# Antibody side-chain swaps against a helix-turn-helix protein

The target, a helix-turn-helix protein from Alphaproteobacteria: MTPDQVLSIREALDLTQAELASVMGYGKAVRVSELERGARKPSPAAERLLKAYAAGYRPDDWPKVVSKKGADNG

The starting antibody Fv: VH: QVQLQQSGAEVKKPGSSVKVSCKASGGIFFLLIISWVRQAPGQGLEWMGGISTVLDTANYAQKFQGRVTITADESTSTAYMELSSLRSEDTAVYYCAQHNQLIPNKHYWGKGTLVTVSS VL: SYVLTQPPSASGTPGQRVAISCSGSNSNIGRNDIHWYQQLPGAAPKLLIYSNNNRYSGVPDRFSGSNSGTSASLAISRLQSEDEADYYCAALDGGSPYMVFGGGTKVTVL

Folding the sequences together gives this model.
């Protein structure tokens, strides 16, 4: 998984780096920033979880963003 | 604008195969779900199968299981549908359609590819 | 297993309201995201209504959608001659490529 793919997933999920870090089990947004810049490669487990999120899986602690559902698919 | 460009019309003999291409432009191919839908003359829309590009997994309608293969090539932003063991009932317009549950108002259709199966 | 049923035809005169039903098993409609496509003669289908009741960009407000859990409906108010087309409901399954189409409804403007 490339840095641009990580960024594309986060943007499509409409999450901040901090929000994505939270649902990835990371302590800090900088962990996501490192993946998006290519300073660090996602682990195989992180890559599978990113793909699961991109495919629609949502854990119970997913950030709730009401305004994005069905209204803005751009 | 997002566009789906399909390969041209084909005339095939019974028992042969056809491979239809669908090139996506203007979007992020990695996140797309590409479905293949056919329409026989005077008939409704029939889903054949599709591929989740991010998961690199294809799903097929039970009717077409074993005859259809759907693939995607990220390097060329192109999806393919191959239908084997063609018969006259497979004469139809074959559409590719892009959709994504993350972006539910972004559904785009190719113009269709006419496949005619005749002896 | 999953089937969406539409009436094969509907008709009205200009200015009338026409409604098209889309009925299915709870599993299809229970996943909630019914989409409606318009297919003009000789054209590819186009998105009209997404996620039950949302109009696609540029679709007039005389088109509306609803979903009661086991049945969905497309309504066309103030019917116009350009509304003469085939209309399909469709269900999408979560993050999979799976789609189910209704049989289509031919709308005729008298």
């Amino acid at each position: 998984m490339t840095p641009d793919q990580v960024l594309s997933i986060r943007e499509a999920l409409d999450l901040t780096q901090a929000e994505l870090a939270s649902v990835m089990g990371y302590g800090k947004a900088v962990r996501v920033s490192e993946l998006e810049r290519g300073a660090r490669k996602p682990s195989p487990a992180a890559e599978r979880l990113l793909k699961a999120y991109a495919a629609g899986y949502r854990p119970d602690d997913w950030p709730k963003v009401v305004s994005k559902k069905g209204a803005d698919n751009g | 604008q997002v566009q789906l460009q399909q390969s041209g019309a084909e005339v095939k003999k019974p028992g042969s195969s056809v491979k239809v291409s669908c090139k996506a432009s203007g979007g992020i191919f990695f996140l797309l779900i590409i479905s293949w839908v056919r329409q026989a003359p005077g008939q409704g829309l029939e889903w054949m199968g599709g591929i989740s590009t991010v998961l690199d997994t294809a799903n097929y309608a039970q009717k077409f299981q074993g005859r259809v293969t759907i693939t995607a090539d990220e390097s060329t932003s192109t999806a393919y549908m191959e239908l084997s063991s063609l018969r006259s009932e497979d004469t139809a317009v074959y559409y590719c359609a892009q959709h994504n549950q993350l972006i539910p108002n972004k559904h785009y259709w190719g113009k269709g590819t006419l496949v005619t199966v005749s002896s | 297993s999953y089937v969406l049923t539409q009436p094969p035809s509907a008709s009205g005169t200009p200015g009338q309201r026409v409604a098209i039903s889309c009925s299915g098993s709870n599993s299809n409609i229970g996943r909630n995201d019914i989409h409606w496509y318009q297919q003009l003669p000789g054209a590819a289908p186009k998105l009209l209504i997404y996620s039950n009741n949302n109009r696609y960009s540029g679709v007039p407000d005389r088109f509306s959608g609803s979903n009661s859990g086991t049945s969905a409906s497309l309504a066309i108010s103030r019917l116009q001659s350009e509304d003469e087309a085939d209309y399909y409901c469709a269900a999408l399954d979560g993050g999979s490529p799976y789609m189910v189409f209704g049989g289509g409804t031919k709308v005729t403007v008298l």

The site is helical and largely nonpolar. Heavy-chain Ile28 and Leu31 rest on target Ser8, Phe30 on Gln5 and Ile9, Val54 on Lys51, and Leu55 on Ala55. Heavy-chain Leu102 covers target Ala12, Leu13 and Ala54, while framework Glu74 hydrogen-bonds to Gln5.

All structures and effects on binding are computed, not measured. Numbering is sequential along each chain, and each candidate is compared with the reference, the best design so far.

## Heavy-chain Arg31 and Phe55

Arginine in place of Leu31, with phenylalanine in place of Leu55, is computed to be unfavorable. The leucines lie against target Ser8 and Ala55, and the candidate has no reliable pose. Charge or bulk may suit these spots poorly, but the swaps cannot be separated.

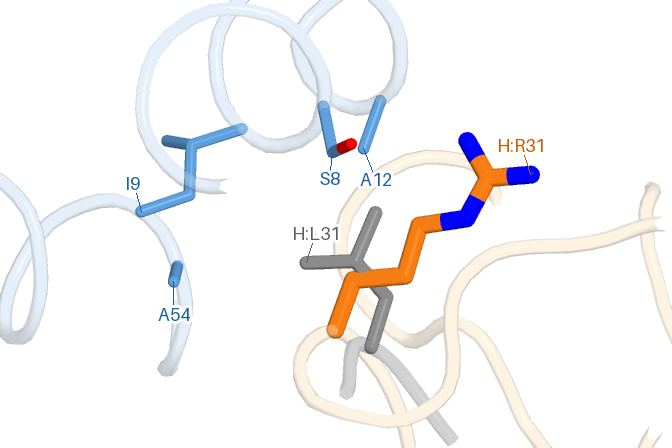
Heavy-chain arginine (orange) in place of Leu31 (gray), near target Ser8, Ile9 and Ala12 (blue). In every panel, a dashed line is a polar contact in that particular model; the text follows the consensus of the predictions, so the two can differ.

## Heavy-chain Glu55

Glutamate in place of Leu55 is predicted to be harmful, and the pose is uncertain. Although target Lys51 is nearby, a carboxylate is probably a poor substitute for leucine against the methyl group of Ala55.

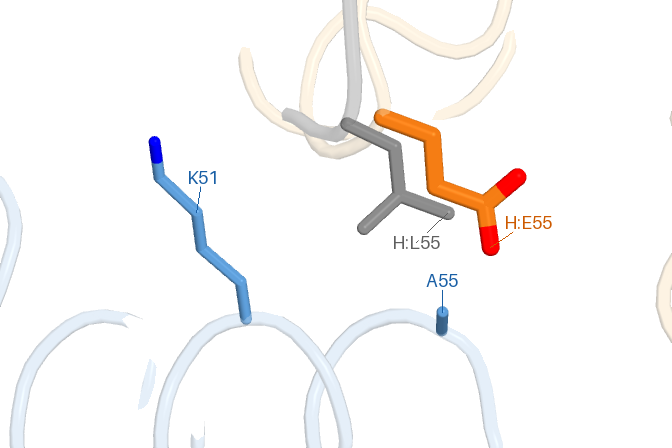
Heavy-chain glutamate in place of Leu55, near target Lys51 and Ala55.

## Heavy-chain Val28, Phe31, His104 and Ser105

Valine in place of Ile28, phenylalanine in place of Leu31, histidine in place of Pro104 and serine in place of Asn105 are together computed to be unfavorable. Both residues covering target Ser8 change, whereas the CDR-H3 pair has little contact to lose. Without a dependable pose, the cause stays open.

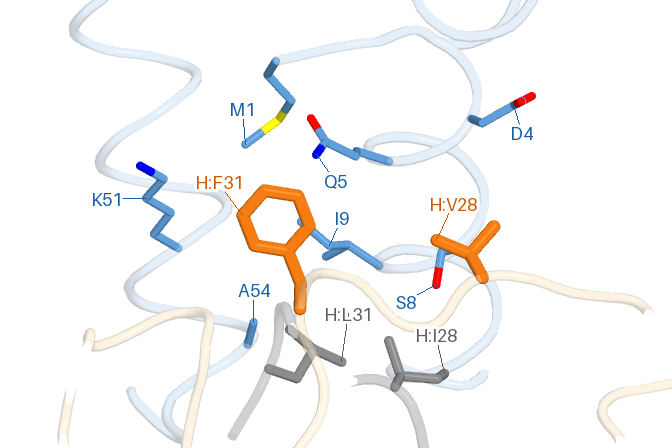
Heavy-chain Phe31 and Val28 swaps, near target Gln5, Ser8 and Ile9.

## Heavy-chain His100 and His103

Histidines in place of Asn100 and Ile103 are predicted to be helpful. Neither original residue holds a steady contact. In a shifted pose, His103 packs against target Ala12 and hydrogen-bonds to its backbone, His100 grazes it, and heavy-chain Gln101 reaches Ala55. A ring that both packs and bonds plausibly suits an alanine, whose only polar groups are in its backbone. The pair enters the reference.

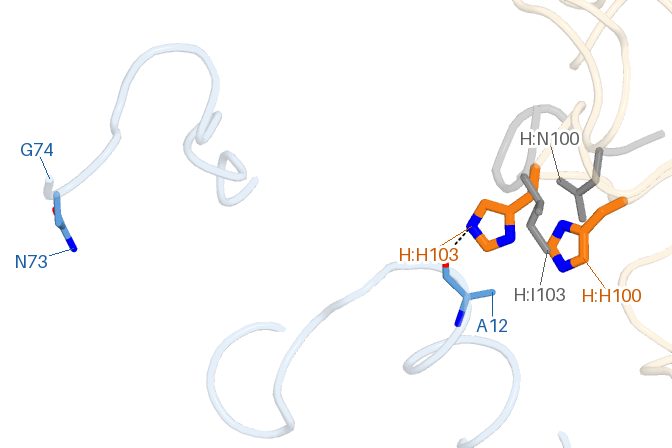
Heavy-chain His100 and His103 swaps, near target Ala12, Asn73 and Gly74.

## Heavy-chain Leu30, Ile31, Val55 and Phe102

Leucine in place of Phe30, isoleucine in place of Leu31, valine in place of Leu55 and phenylalanine in place of Leu102 are predicted to be strongly harmful. The originals span the site from target Gln5 to Ala55, and no trustworthy pose remains. Every replacement is hydrophobic, suggesting that shape matters too.

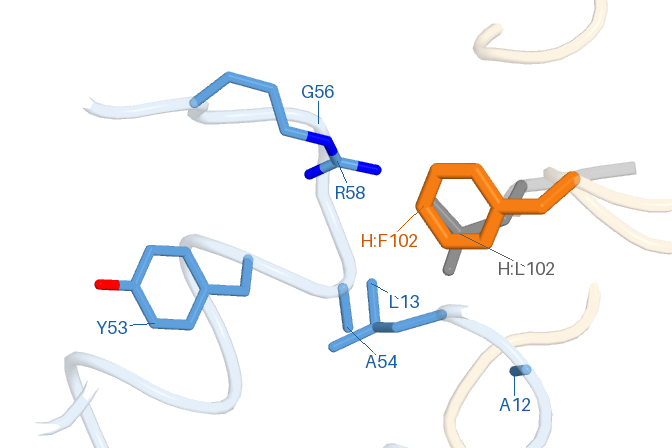
Heavy-chain phenylalanine in place of Leu102, near target Ala12, Leu13 and Ala54.

## Heavy-chain Val34 and Ile102, light-chain Leu95 and Leu96

This candidate has heavy-chain valine in place of Ile34 and isoleucine in place of Leu102, plus light-chain leucines in place of Gly95 and Ser96. It is computed to be favorable. Ile102 keeps target Ala12, Leu13 and Ala54, Leu95 only brushes Ala55 as the glycine does, and the other two make no steady contact. Heavy-chain Leu55 gains Lys51 while Gln101 leaves Ala55. No single swap can be credited here, and all four carry forward.

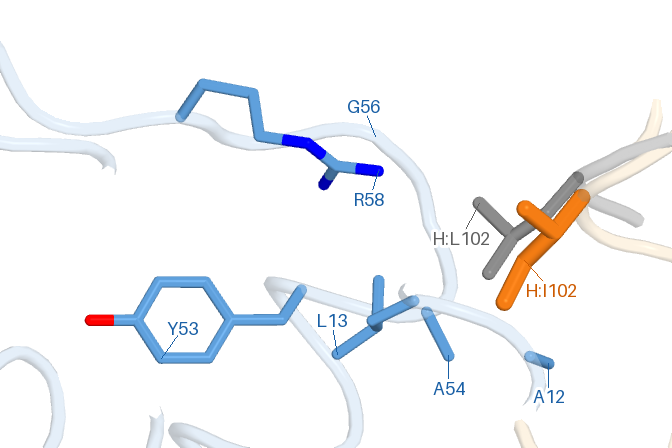
Heavy-chain isoleucine in place of Leu102, near target Ala12, Leu13 and Ala54.

## Heavy-chain Val32 and Lys57

Valine in place of Leu32 and lysine in place of Thr57 are predicted to be harmless, with no real gain. The pose shifts, but neither position engages the target before or after. The reference stands.

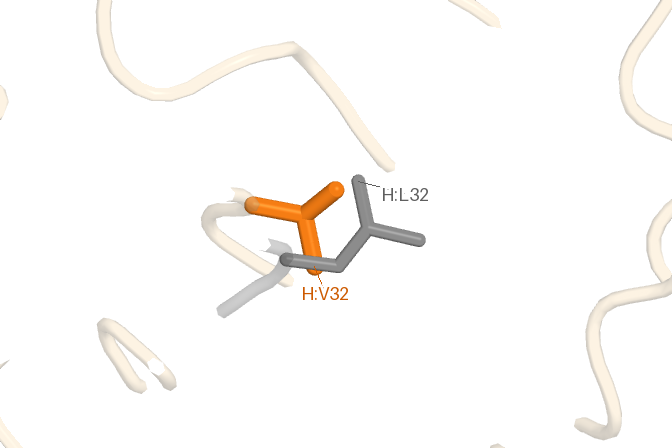
Heavy-chain valine in place of Leu32, with no target residue close enough to draw.

## Light-chain Pro56

Proline in place of Tyr56, in CDR-L2, is computed to be favorable and joins the reference. Neither residue holds a target contact, so the interface offers no explanation. Proline may act indirectly by restricting the backbone.

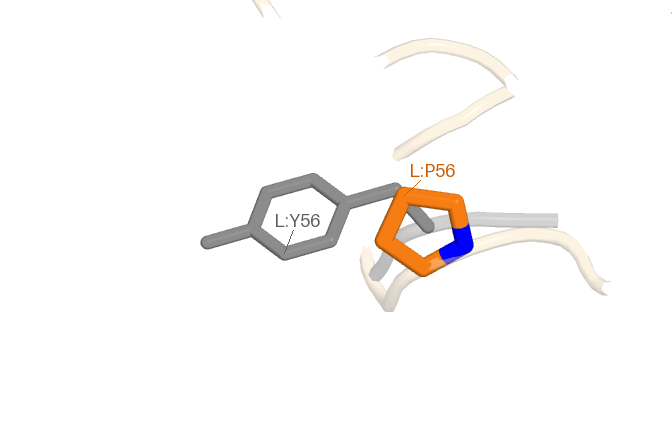
Light-chain proline in place of Tyr56, the old binder overlaid on the new pose, with no target residue in range.

## Heavy-chain Val53 and Leu102

Valine in place of Thr53, with leucine in place of Ile102, is computed to be strongly unfavorable. Position 53 stays off the target, and leucine covers the same three residues as isoleucine. Heavy-chain Gln101, by now resting on target Ala54, moves to Ala55, hinting at a differently seated loop.

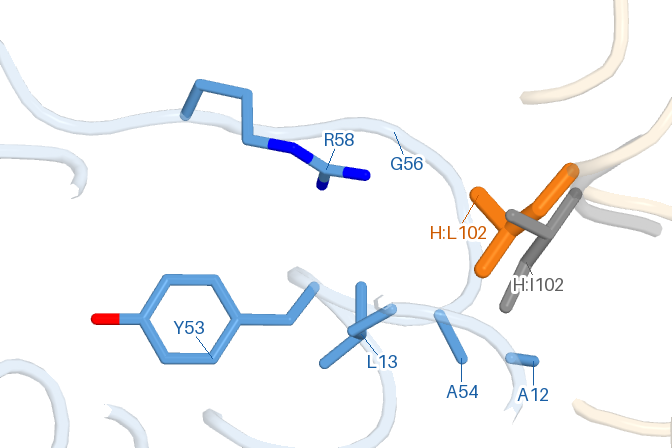
Heavy-chain leucine in place of Ile102, near target Ala12, Leu13 and Ala54.

## Heavy-chain Thr107

Threonine in place of His107 is predicted to be harmful. Neither makes a steady target contact, so the cause is unclear. Histidine may help support CDR-H3.

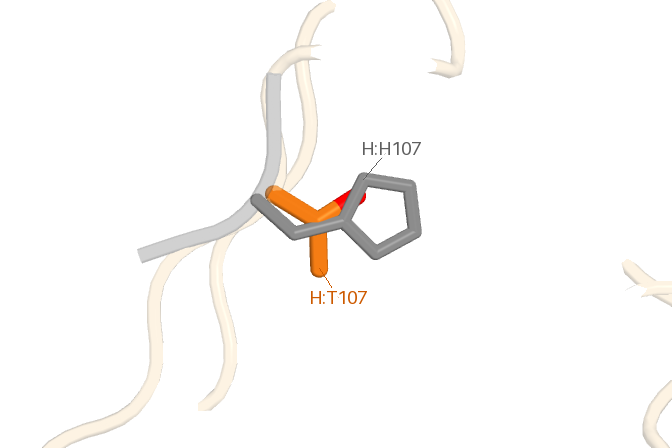
Heavy-chain threonine in place of His107, with no target residue close enough to draw.

## Heavy-chain Ile31 and Val104

Isoleucine in place of Leu31 and valine in place of Pro104 are predicted to be very harmful. Position 31 trades target Ser8 and Ile9 for Ala12, while position 104 stays out of contact. Heavy-chain His103 loses its packing on Ala12 and Gln101 leaves Ala54. New packing by His100 on Ala12 and Glu74 on Gln5 does not compensate. Either altered branching or a loop loosened by losing proline could be responsible.

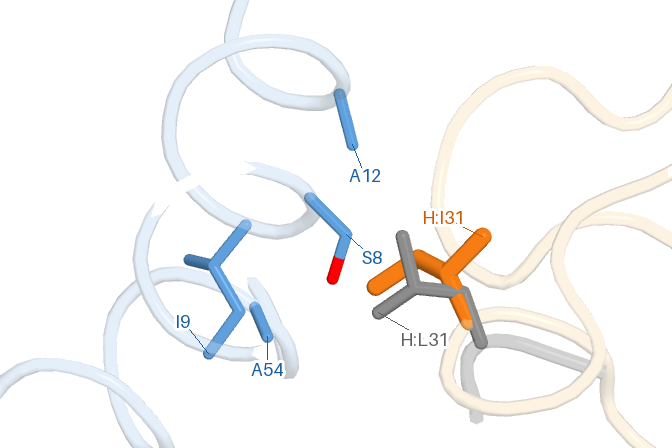
Heavy-chain isoleucine in place of Leu31, near target Ser8, Ile9 and Ala12.

## Heavy-chain Leu30, Pro105 and Arg106, light-chain Thr95

Heavy-chain leucine in place of Phe30, proline in place of Asn105 and arginine in place of Lys106 accompany light-chain threonine in place of Leu95. The combination is computed to be markedly unfavorable. Leu30 keeps target Gln5 but misses Ile9, positions 105 and 106 lose Gly74, and Thr95 only skims Ala55, where leucine now packs. As the pose shifts, heavy-chain Val54 takes over Lys51 from Leu55, and Gln101 moves from Ala54 to Ala55. Thinner nonpolar coverage is a plausible cause.

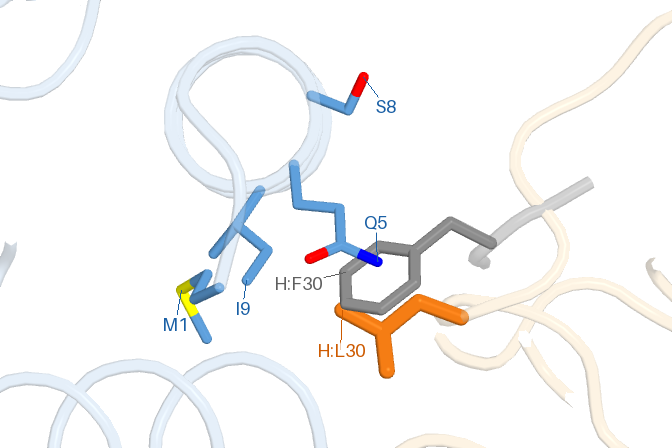
Heavy-chain leucine in place of Phe30, near target Gln5, Ser8 and Ile9.

## Heavy-chain Leu102

On its own, leucine in place of Ile102 is predicted to be strongly harmful. Target Ala12, Leu13 and Ala54 stay covered, but heavy-chain Gln101 again loses Ala54. This isolates a preference for isoleucine, whose branch near the backbone may fit the patch or set the loop better.

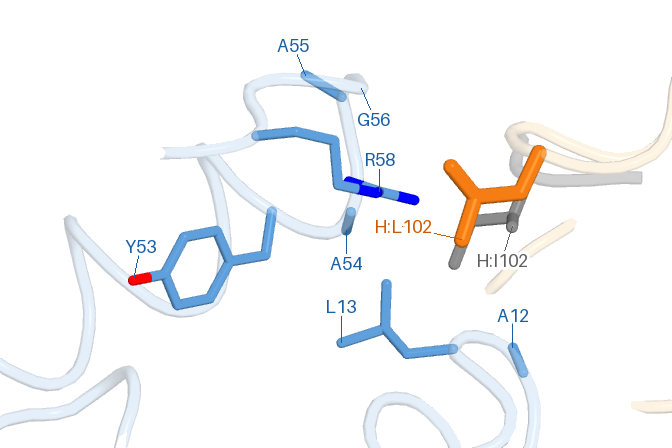
Heavy-chain leucine in place of Ile102, near target Ala12, Leu13, Ala54 and Ala55.

## Heavy-chain Leu102 and Thr107

Leucine in place of Ile102 plus threonine in place of His107 is computed to be unfavorable. Leucine keeps the same partners and position 107 has none, but heavy-chain Gln101 and His103 stop packing on target Ala54 and Ala12, respectively. The penalty is milder than for leucine alone, which the contacts do not explain.

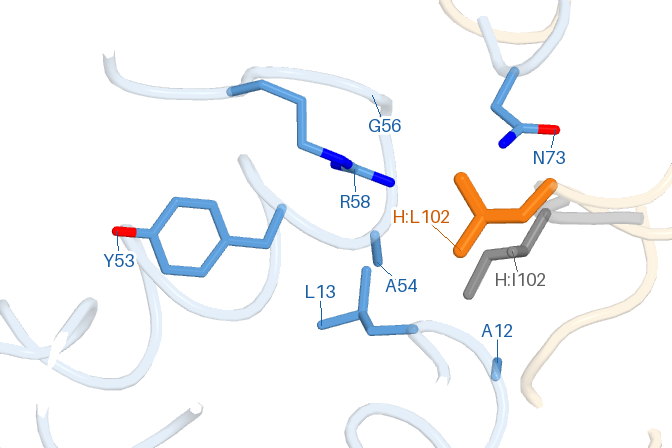
Heavy-chain leucine in place of Ile102, the old binder overlaid on the new pose, near target Ala12, Leu13 and Ala54.

## Heavy-chain Pro30

Proline in place of Phe30 is predicted to be severely harmful, leaving no credible pose. Proline probably cannot cover target Gln5 and Ile9 as the aromatic ring does, and it may also distort CDR-H1.

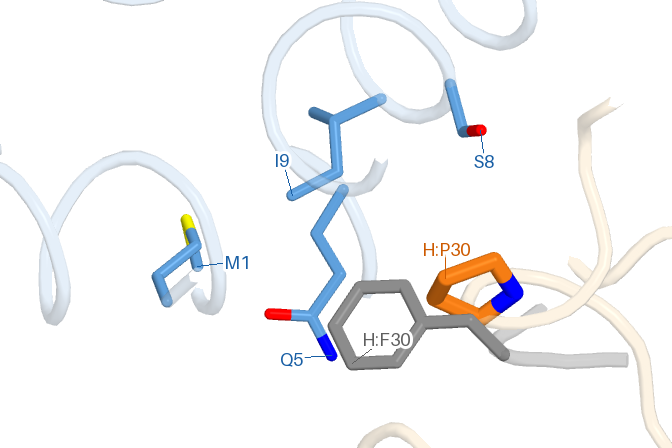
Heavy-chain proline in place of Phe30, near target Gln5, Ser8 and Ile9.

## Heavy-chain Glu105

Glutamate in place of Asn105 is computed to be unfavorable. A faint contact with target Gly74 disappears. That alone explains little, though an acid may be unwelcome near the target's terminal carboxylate.

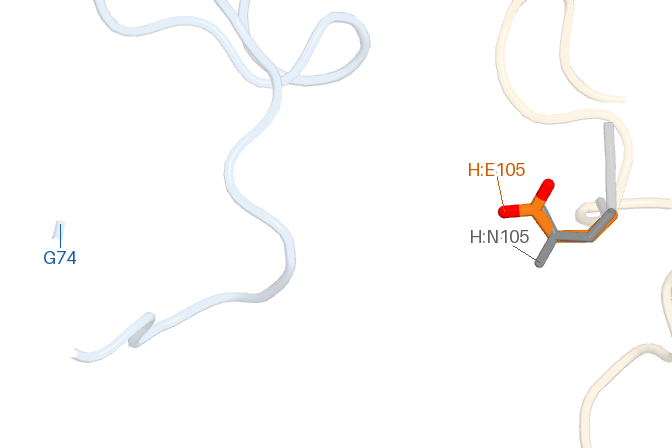
Heavy-chain glutamate in place of Asn105, near target Gly74.

## The resulting design

The best design overall carries heavy-chain Val34, His100, Ile102 and His103 with light-chain Pro56, Leu95 and Leu96. It is predicted to be far better than the start, with moderate confidence in its interface.

Its sequence: VH: QVQLQQSGAEVKKPGSSVKVSCKASGGIFFLLIVSWVRQAPGQGLEWMGGISTVLDTANYAQKFQGRVTITADESTSTAYMELSSLRSEDTAVYYCAQHHQIHPNKHYWGKGTLVTVSS VL: SYVLTQPPSASGTPGQRVAISCSGSNSNIGRNDIHWYQQLPGAAPKLLIYSNNNRPSGVPDRFSGSNSGTSASLAISRLQSEDEADYYCAALDGLLPYMVFGGGTKVTVL

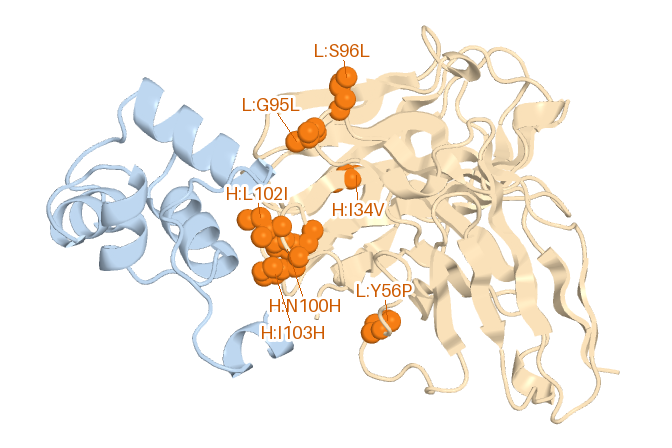
The final complex, target pale blue and binder pale orange, with side chains that differ from the start as orange spheres.

## What this target wants

The predictions favor closely fitted nonpolar side chains on the target's helices. The clearest cases are heavy-chain isoleucine at 102, over Ala12, Leu13 and Ala54, and phenylalanine at 30, over Gln5 and Ile9. They also favor heavy-chain leucine at 55, against Lys51 and Ala55, and at 31, against Ser8 and Ile9, although 31 is never changed alone. Heavy-chain Val54 on Ile9, Gln101 on Ala54, Lys106 on Gly74 and light-chain Leu95 on Ala55 complete the packing.

The modelled hydrogen bonds run from heavy-chain Glu74 to Gln5 and from His103, introduced with His100, to the Ala12 backbone. Light-chain Pro56 and heavy-chain His107 are favored despite lacking steady target contacts.

In the heavy chain, the predictions argue against glutamate at 55 or 105, proline at 30 and leucine at 102, and against assuming that similar hydrophobic residues are interchangeable.